The target was the pilus assembly protein PilZ from Pseudomonas.

Target sequence: MSATSVNSPAQLDYGLDTPTGRITRSAECRIGLEQVENDPFCFAIRVPAPLPEDLEQARTLVLRVEGRRLQGTVRHSERLEDDSLRLVVEPD

Starting nanobody, numbered sequentially: QWQLVESGGGLVQAGGSLRLSCTASGFTYPISVMGWYRQTAGNEREWVAFIHGGVLIFYADSVKGRFTISRDNAKNTVYLQMNSLKPEDTAVYYCAAQTIYDRGGRPIYDRYWGQGTPVTVSS

The two are predicted to dock like this:
Amino acid sequence: MSATSVNSPAQLDYGLDTPTGRITRSAECRIGLEQVENDPFCFAIRVPAPLPEDLEQARTLVLRVEGRRLQGTVRHSERLEDDSLRLVVEPD
Amino acid sequence: QWQLVESGGGLVQAGGSLRLSCTASGFTYPISVMGWYRQTAGNEREWVAFIHGGVLIFYADSVKGRFTISRDNAKNTVYLQMNSLKPEDTAVYYCAAQTIYDRGGRPIYDRYWGQGTPVTVSS
Repeated sequence: MSATSVNSPAQLDYGLDTPTGRITRSAECRIGLEQVENDPFCFAIRVPAPLPEDLEQARTLVLRVEGRRLQGTVRHSERLEDDSLRLVVEPD
Repeated sequence: QWQLVESGGGLVQAGGSLRLSCTASGFTYPISVMGWYRQTAGNEREWVAFIHGGVLIFYADSVKGRFTISRDNAKNTVYLQMNSLKPEDTAVYYCAAQTIYDRGGRPIYDRYWGQGTPVTVSS
């Protein structure tokens, strides 16, 4: 599978921390997969608007895209000028 | 004690092929990422190809279409098939790995590098 995807349908399960514990949310999104310029041990996903409201707060995620499963810890996220969200992930 | 052992380097004519291997052993924790860097004399290391979780692959632009990375999880081994080699590919190639373990509900990531295997591509 090519690591560079621009707009692929994906299933996204993401973990959130709440005062009462960790919860998991699920969404179907279109995503792009991106390399992280100065850190090849991480990957990034770009999720265009409209977004799940709480995705920016995700601490973990499981991504299913093009028949592949990726899992990891969100290092940080960034809202971009086009209202998309970029999540940098350390893979499990 | 952990080891990353590279093999497969050597001297090859331009247009030729080589297959590098790197076997990880002695690691206590799972290896989530493996890949390759290279370094020419007097320059900083540059990443070449990385494979995440056995399924997500990135290549540097300079090697796309010529190099193929793959991983055998059962052997903890990563391969780099290098085709259509150019003199500019001459470098020491280093295996890299990242482990993950859970510490009190917090994932901890550690990174490791091998000693390198030299590749020379002559014109």

Every structure and every change in binding described here was predicted by computer, not measured.

The first candidate carried L56→I and F58→Y in CDR2 and R111→M in CDR3. In the starting template, L56 and F58 both lay against the target's A3 and F43, while R111 formed a salt bridge with target D39. Predicted binding was far weaker, and the model could not settle on a placement for the nanobody. The CDR2 mutations were chemically mild, which made the lost charge a natural suspect, although any of the three could have contributed.

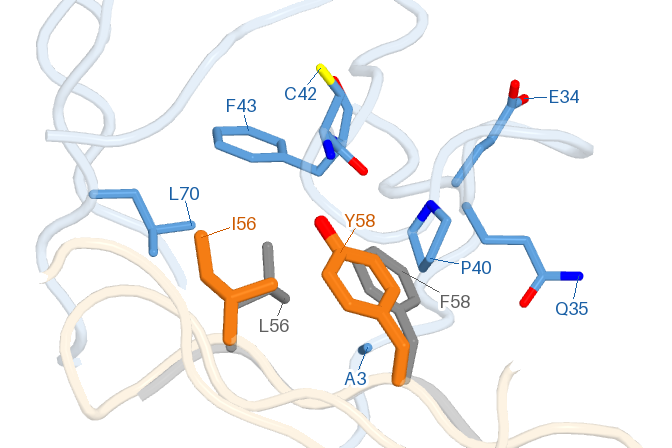
F58→Y and L56→I overlaid on the template's pose near target A3, F43 and L70, with old side chains gray, new ones orange and target residues blue. Each close-up shows one of several predicted models, with close polar atoms joined by dashes; the text counts only contacts that most of the models share.

Next came H52→R and Q98→L. The nanobody's H52 hydrogen-bonded to the backbone of target P40 and nestled among F41, C42, F43 and P91, and its Q98 also touched target F41. By the model, this candidate was much less likely to bind. No reliable complex emerged, perhaps because a long, charged arginine fitted poorly in that largely nonpolar spot.

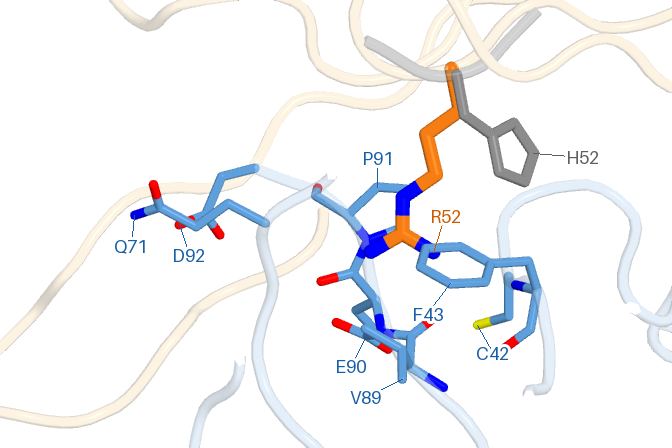
H52→R overlaid on the template's pose, beside target C42, F43 and P91.

Another candidate paired H52→L, in the same cluster, with I100→Y, at a CDR3 position resting on target D92. It had far weaker predicted binding and no dependable placement. Leucine could not have supplied histidine's side-chain hydrogen bond, and tyrosine may have been too bulky at position 100.

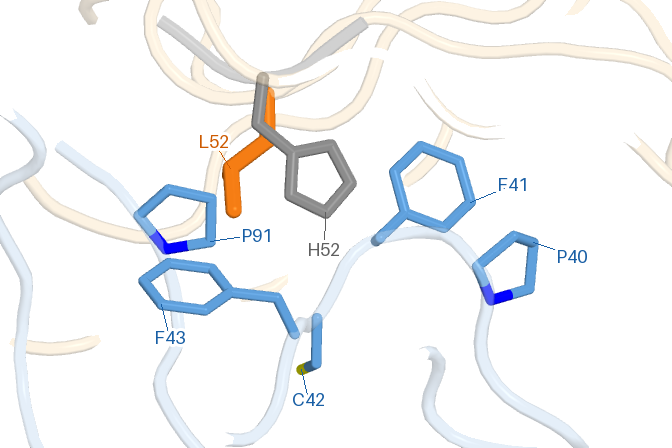
H52→L overlaid on the template's pose, among target P40, F41, F43 and P91.

I57→P in CDR2 was then combined with I100→V and Y101→R in CDR3. I57 only grazed target A3, I100 leaned on target D92, and Y101 had no lasting contact. Predicted binding was stronger, and this candidate became the template.

V100 still touched target D92, while P57 and R101 had no regular partners on PilZ. Elsewhere, the nanobody's L56 picked up target L33, and its W113 lost contact with target F41. Proline may have stiffened CDR2 in a useful shape, but the contacts did not reveal which mutation mattered.

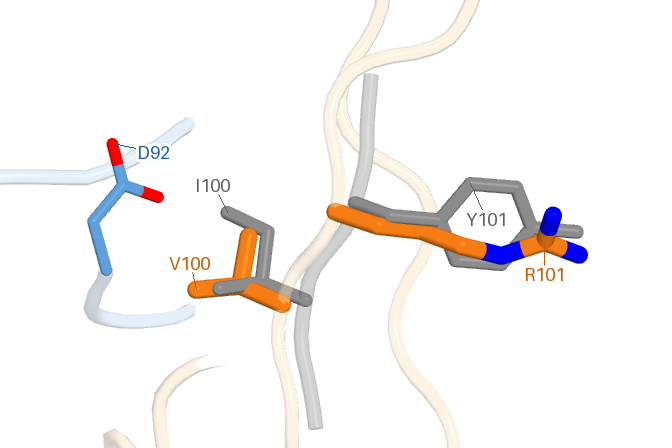
I100→V and Y101→R, shown with target D92.

Y29→H in CDR1 and D102→L in CDR3 changed two residues that had no consistent contact with PilZ. The model rated this candidate more likely to bind, so both mutations joined the template. Neither new side chain engaged the target steadily, leaving the gain unexplained by contacts. An indirect effect on loop shape was one possibility.

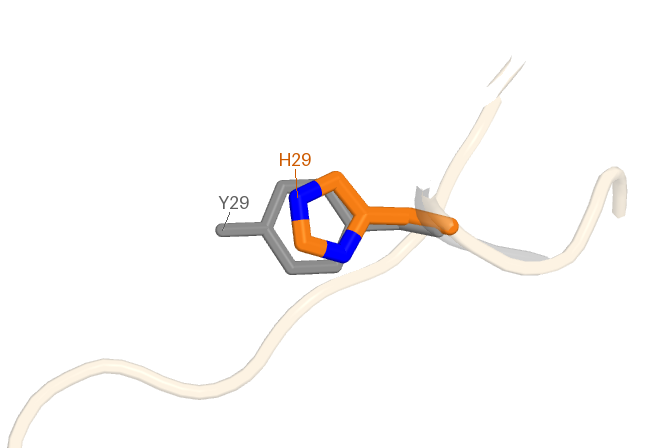
Y29→H, with no target residue near enough to be drawn.

The next mutations were F50→R, G53→S and A97→Q. F50 sat against the target's P40 and F41, whereas G53 and A97 merely brushed target L70 and F41, respectively. Predicted binding became much weaker, with no trustworthy bound structure. Trading an aromatic ring for a charge beside two nonpolar target residues was a plausible cause.

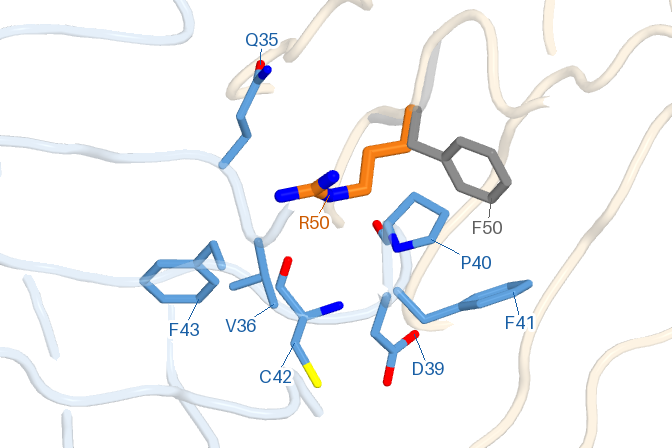
F50→R overlaid on the template's pose, near target D39, P40 and F41.

V33→A in CDR1 was tried alongside R111→V. V33 touched target F41 and P91. In this template, R111 formed salt bridges with both D39 and E90 of the target and also lay against F41. The candidate was far less likely to bind, according to the model, which could not place it with confidence. Both substitutes were shorter, probably leaving gaps around target F41, and valine had no charge to offer the two acids.

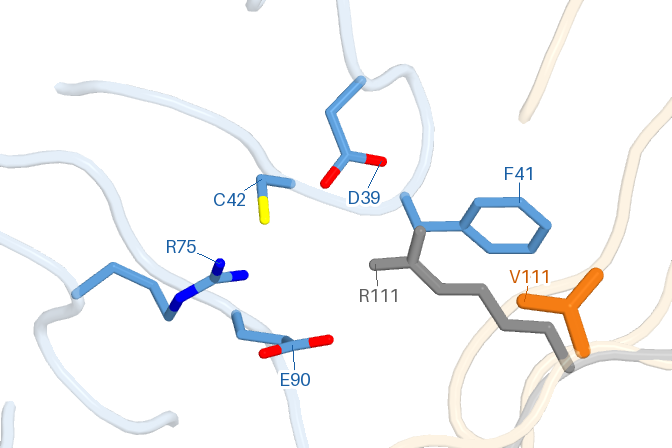
R111→V overlaid on the template's pose, with target D39, F41 and E90.

A further candidate combined F58→K, Q98→Y and R111→H. F58 covered the target's A3, E34, Q35 and F43, Q98 touched target F41, and R111 held the two salt bridges. The result was far weaker predicted binding and an uncertain placement. Lysine lacked phenylalanine's flat face, tyrosine may have crowded target F41, and a short, mostly neutral histidine was probably a poor stand-in for arginine.

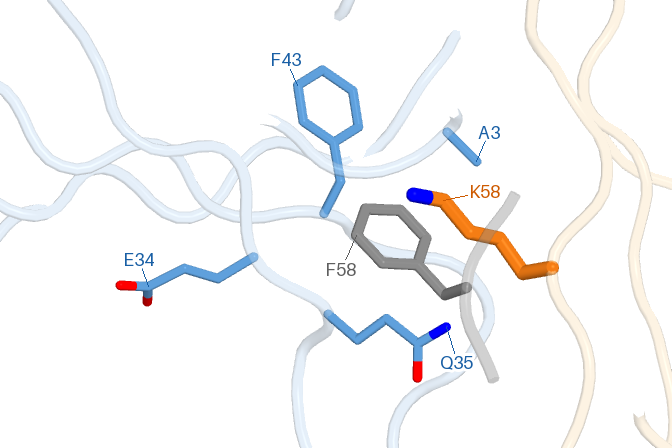
F58→K beside target A3, E34, Q35 and F43.

S32→K and F50→H followed. S32, in CDR1, hydrogen-bonded to the backbone of target P91 and touched D92, while F50 rested on target P40 and F41. The model judged binding much less likely and found no convincing arrangement. Lysine might seem a match for the acidic target D92, but it may have been too long to replace serine's close hydrogen bond. Histidine also offered less nonpolar surface at position 50.

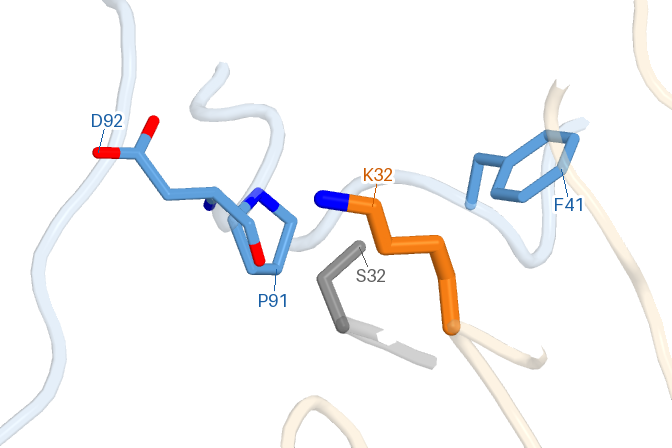
S32→K near target F41, P91 and D92.

Then came V33→Y, V100→K and Y109→R. V33 contacted target F41 and P91, and V100 contacted target D92. Y109, in CDR3, hydrogen-bonded to the target's T73, D92 and the backbone of E90. Predicted binding was far weaker than the template's, and the new contacts could not be assigned. Losing Y109's network or overfilling position 33 could have outweighed any attraction between the added positive charges and the target's acids.

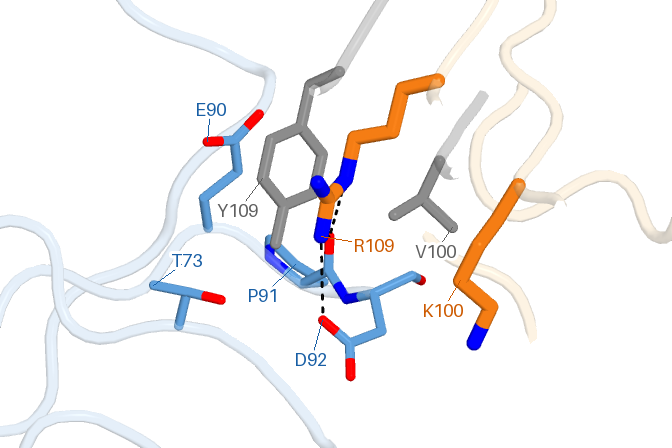
Y109→R and V100→K with target T73, E90, P91 and D92.

F58→Y, A96→Y and R111→F put an aromatic side chain at each of three positions. F58 had lain on the patch around target Q35 and F43, while the small A96 and the salt-bridging R111 both touched target F41. This candidate was much less likely to bind, by the model, and lacked a well-defined complex. There may have been no room for two more rings around target F41, and phenylalanine could not form salt bridges.

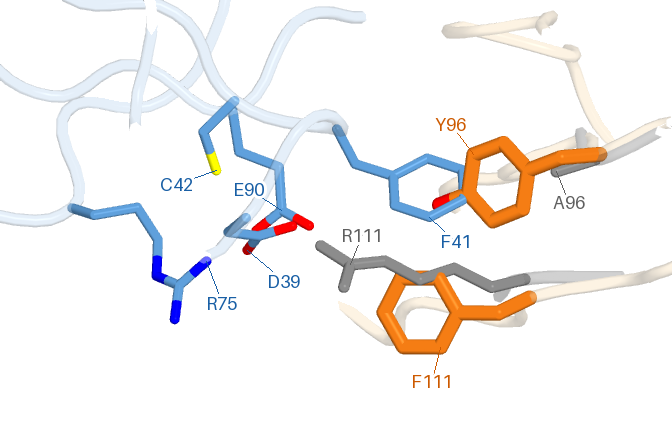
R111→F and A96→Y overlaid on the template's pose, around target D39, F41 and E90.

V33→I and R111→Y revisited the valine on target F41 and P91 and the arginine paired with target D39 and E90. Much weaker predicted binding followed, without a credible placement. Isoleucine added only one carbon, so the missing charge seemed the likelier explanation, though a tight fit at position 33 could not be excluded.

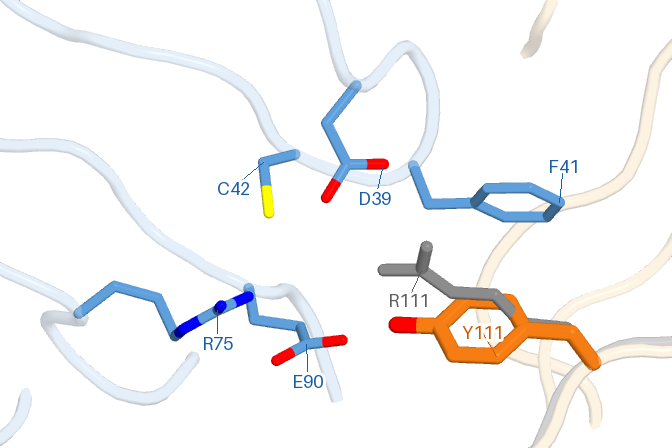
R111→Y overlaid on the template's pose, near target D39, F41, R75 and E90.

Another candidate carried H52→Y, F58→D and V100→H. H52 was hydrogen-bonded to the backbone of target P40, F58 spanned target A3, E34, Q35 and F43, and V100 touched target D92. Predicted binding was far weaker.

Here the model did give a structure worth inspecting. Y52 kept histidine's contacts and added a hydrogen bond to the backbone of target C42, and H100 still met target D92. D58, however, only skimmed target Q35. The nanobody's W47 also lost a hydrogen bond to the backbone of target E37, and its V55 came away from target L70. Removing the ring at 58 and placing an acid near target E34 probably cost more than any extra contact at 52 could repay.

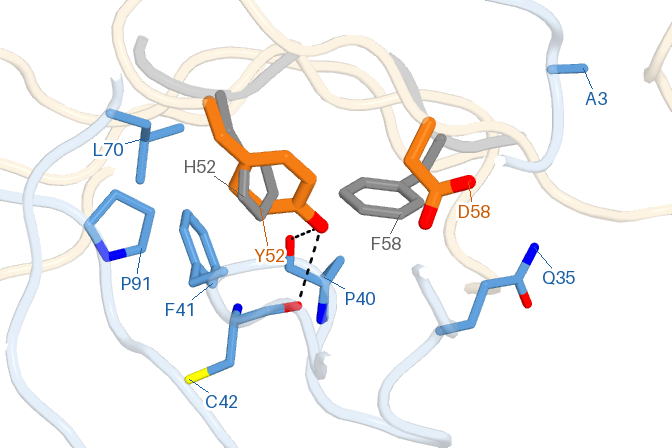
H52→Y and F58→D with target Q35, P40, F41 and C42.

G53→L, Y109→A and R111→I were tested together. G53 lay just within reach of target L70, Y109 made hydrogen bonds to target T73, E90 and D92, and R111 paired with target D39 and E90. By the model, binding was far less likely, and the nanobody had no clear position. Stripping both sets of polar contacts from CDR3 seemed reason enough, whatever the added bulk at 53 did.

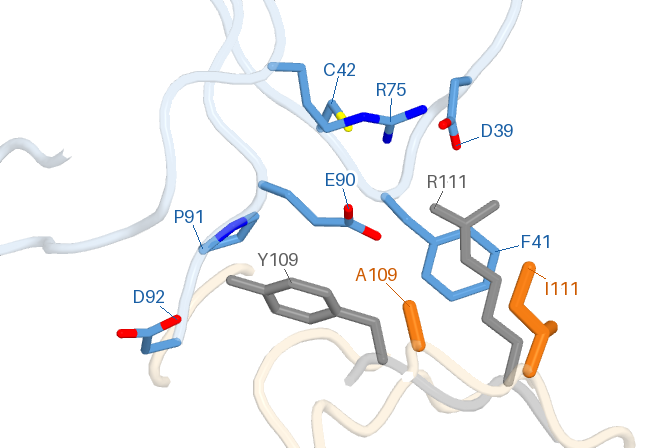
R111→I and Y109→A overlaid on the template's pose, beside target D39, E90 and D92.

The next set was H52→L, P57→I and P107→I. H52 sat among target P40, F41, C42, F43 and P91, P57 had no regular partner, and P107 scarcely reached target T73. Predicted binding came out much weaker, with no reliable geometry. As in the earlier candidate with L52, the missing hydrogen bond was a suspect, and removing two prolines may also have loosened the loops.

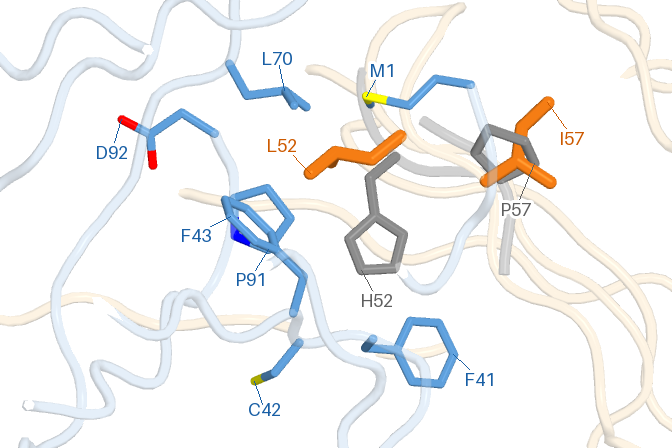
H52→L and P57→I overlaid on the template's pose, with target F41, F43, L70 and P91.

L56→D was paired with Y59→S. L56 lay against the target's L33, F43 and L70, while Y59 made only glancing contact with target A3 and Q35. The model found this candidate far less likely to bind and could not position it securely. Aspartate would have had to shed water against three hydrophobic side chains, a likely penalty, although the loss of Y59 may have added to it.

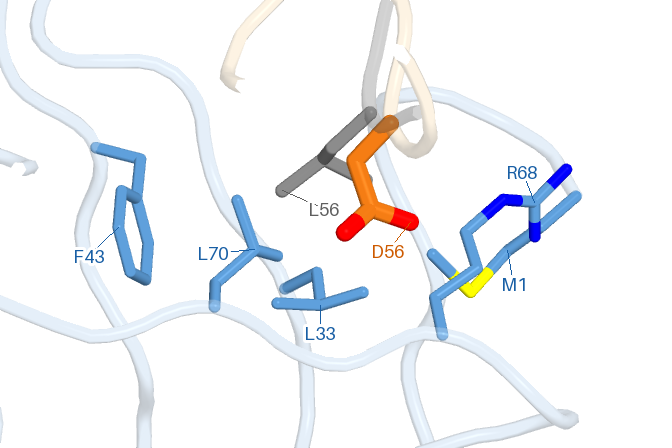
L56→D overlaid on the template's pose, near target L33, F43 and L70.

The best design overall was the fifth candidate, carrying Y29→H, I57→P, I100→V, Y101→R and D102→L. Its predicted binding was far stronger than the starting nanobody's, and its interface was modelled with moderate confidence.

Final sequence: QWQLVESGGGLVQAGGSLRLSCTASGFTHPISVMGWYRQTAGNEREWVAFIHGGVLPFYADSVKGRFTISRDNAKNTVYLQMNSLKPEDTAVYYCAAQTVRLRGGRPIYDRYWGQGTPVTVSS

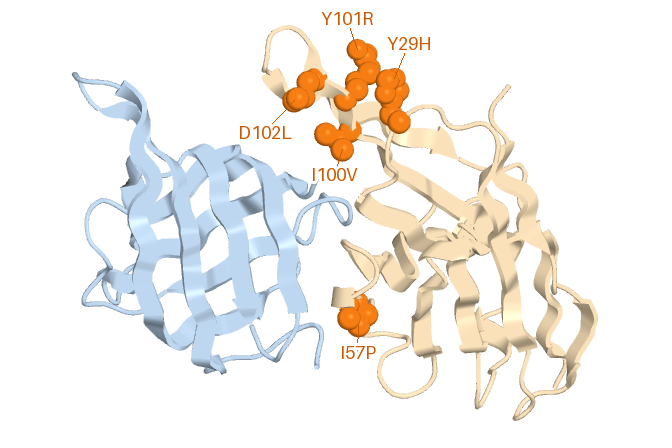
The final complex, with PilZ pale blue, the nanobody pale orange and the side chains that differ from the start as orange spheres.

The predictions favored a binder that surrounded target F41 closely, using V33, Y37, F50, H52, A96, Q98 and R111. Beside that core, they favored a hydrophobic side chain at binder position 56 for target L33, F43 and L70, and a phenylalanine at 58 for the patch around target Q35 and F43. The preferred polar anchors were a small serine at 32 and a hydrogen-bonding ring at 52, both engaging the target's backbone, a tyrosine at 109 for target T73, E90 and D92, and an arginine at 111 for target D39 and E90.

The changes to avoid, by the model, were charges on the nonpolar patches, altered side-chain sizes around target F41, and loss of the polar anchors. Every candidate carried several mutations, so these preferences remained inferences about individual positions. The predicted gains came from keeping the core residues and changing loop positions at or beyond the edge of the interface.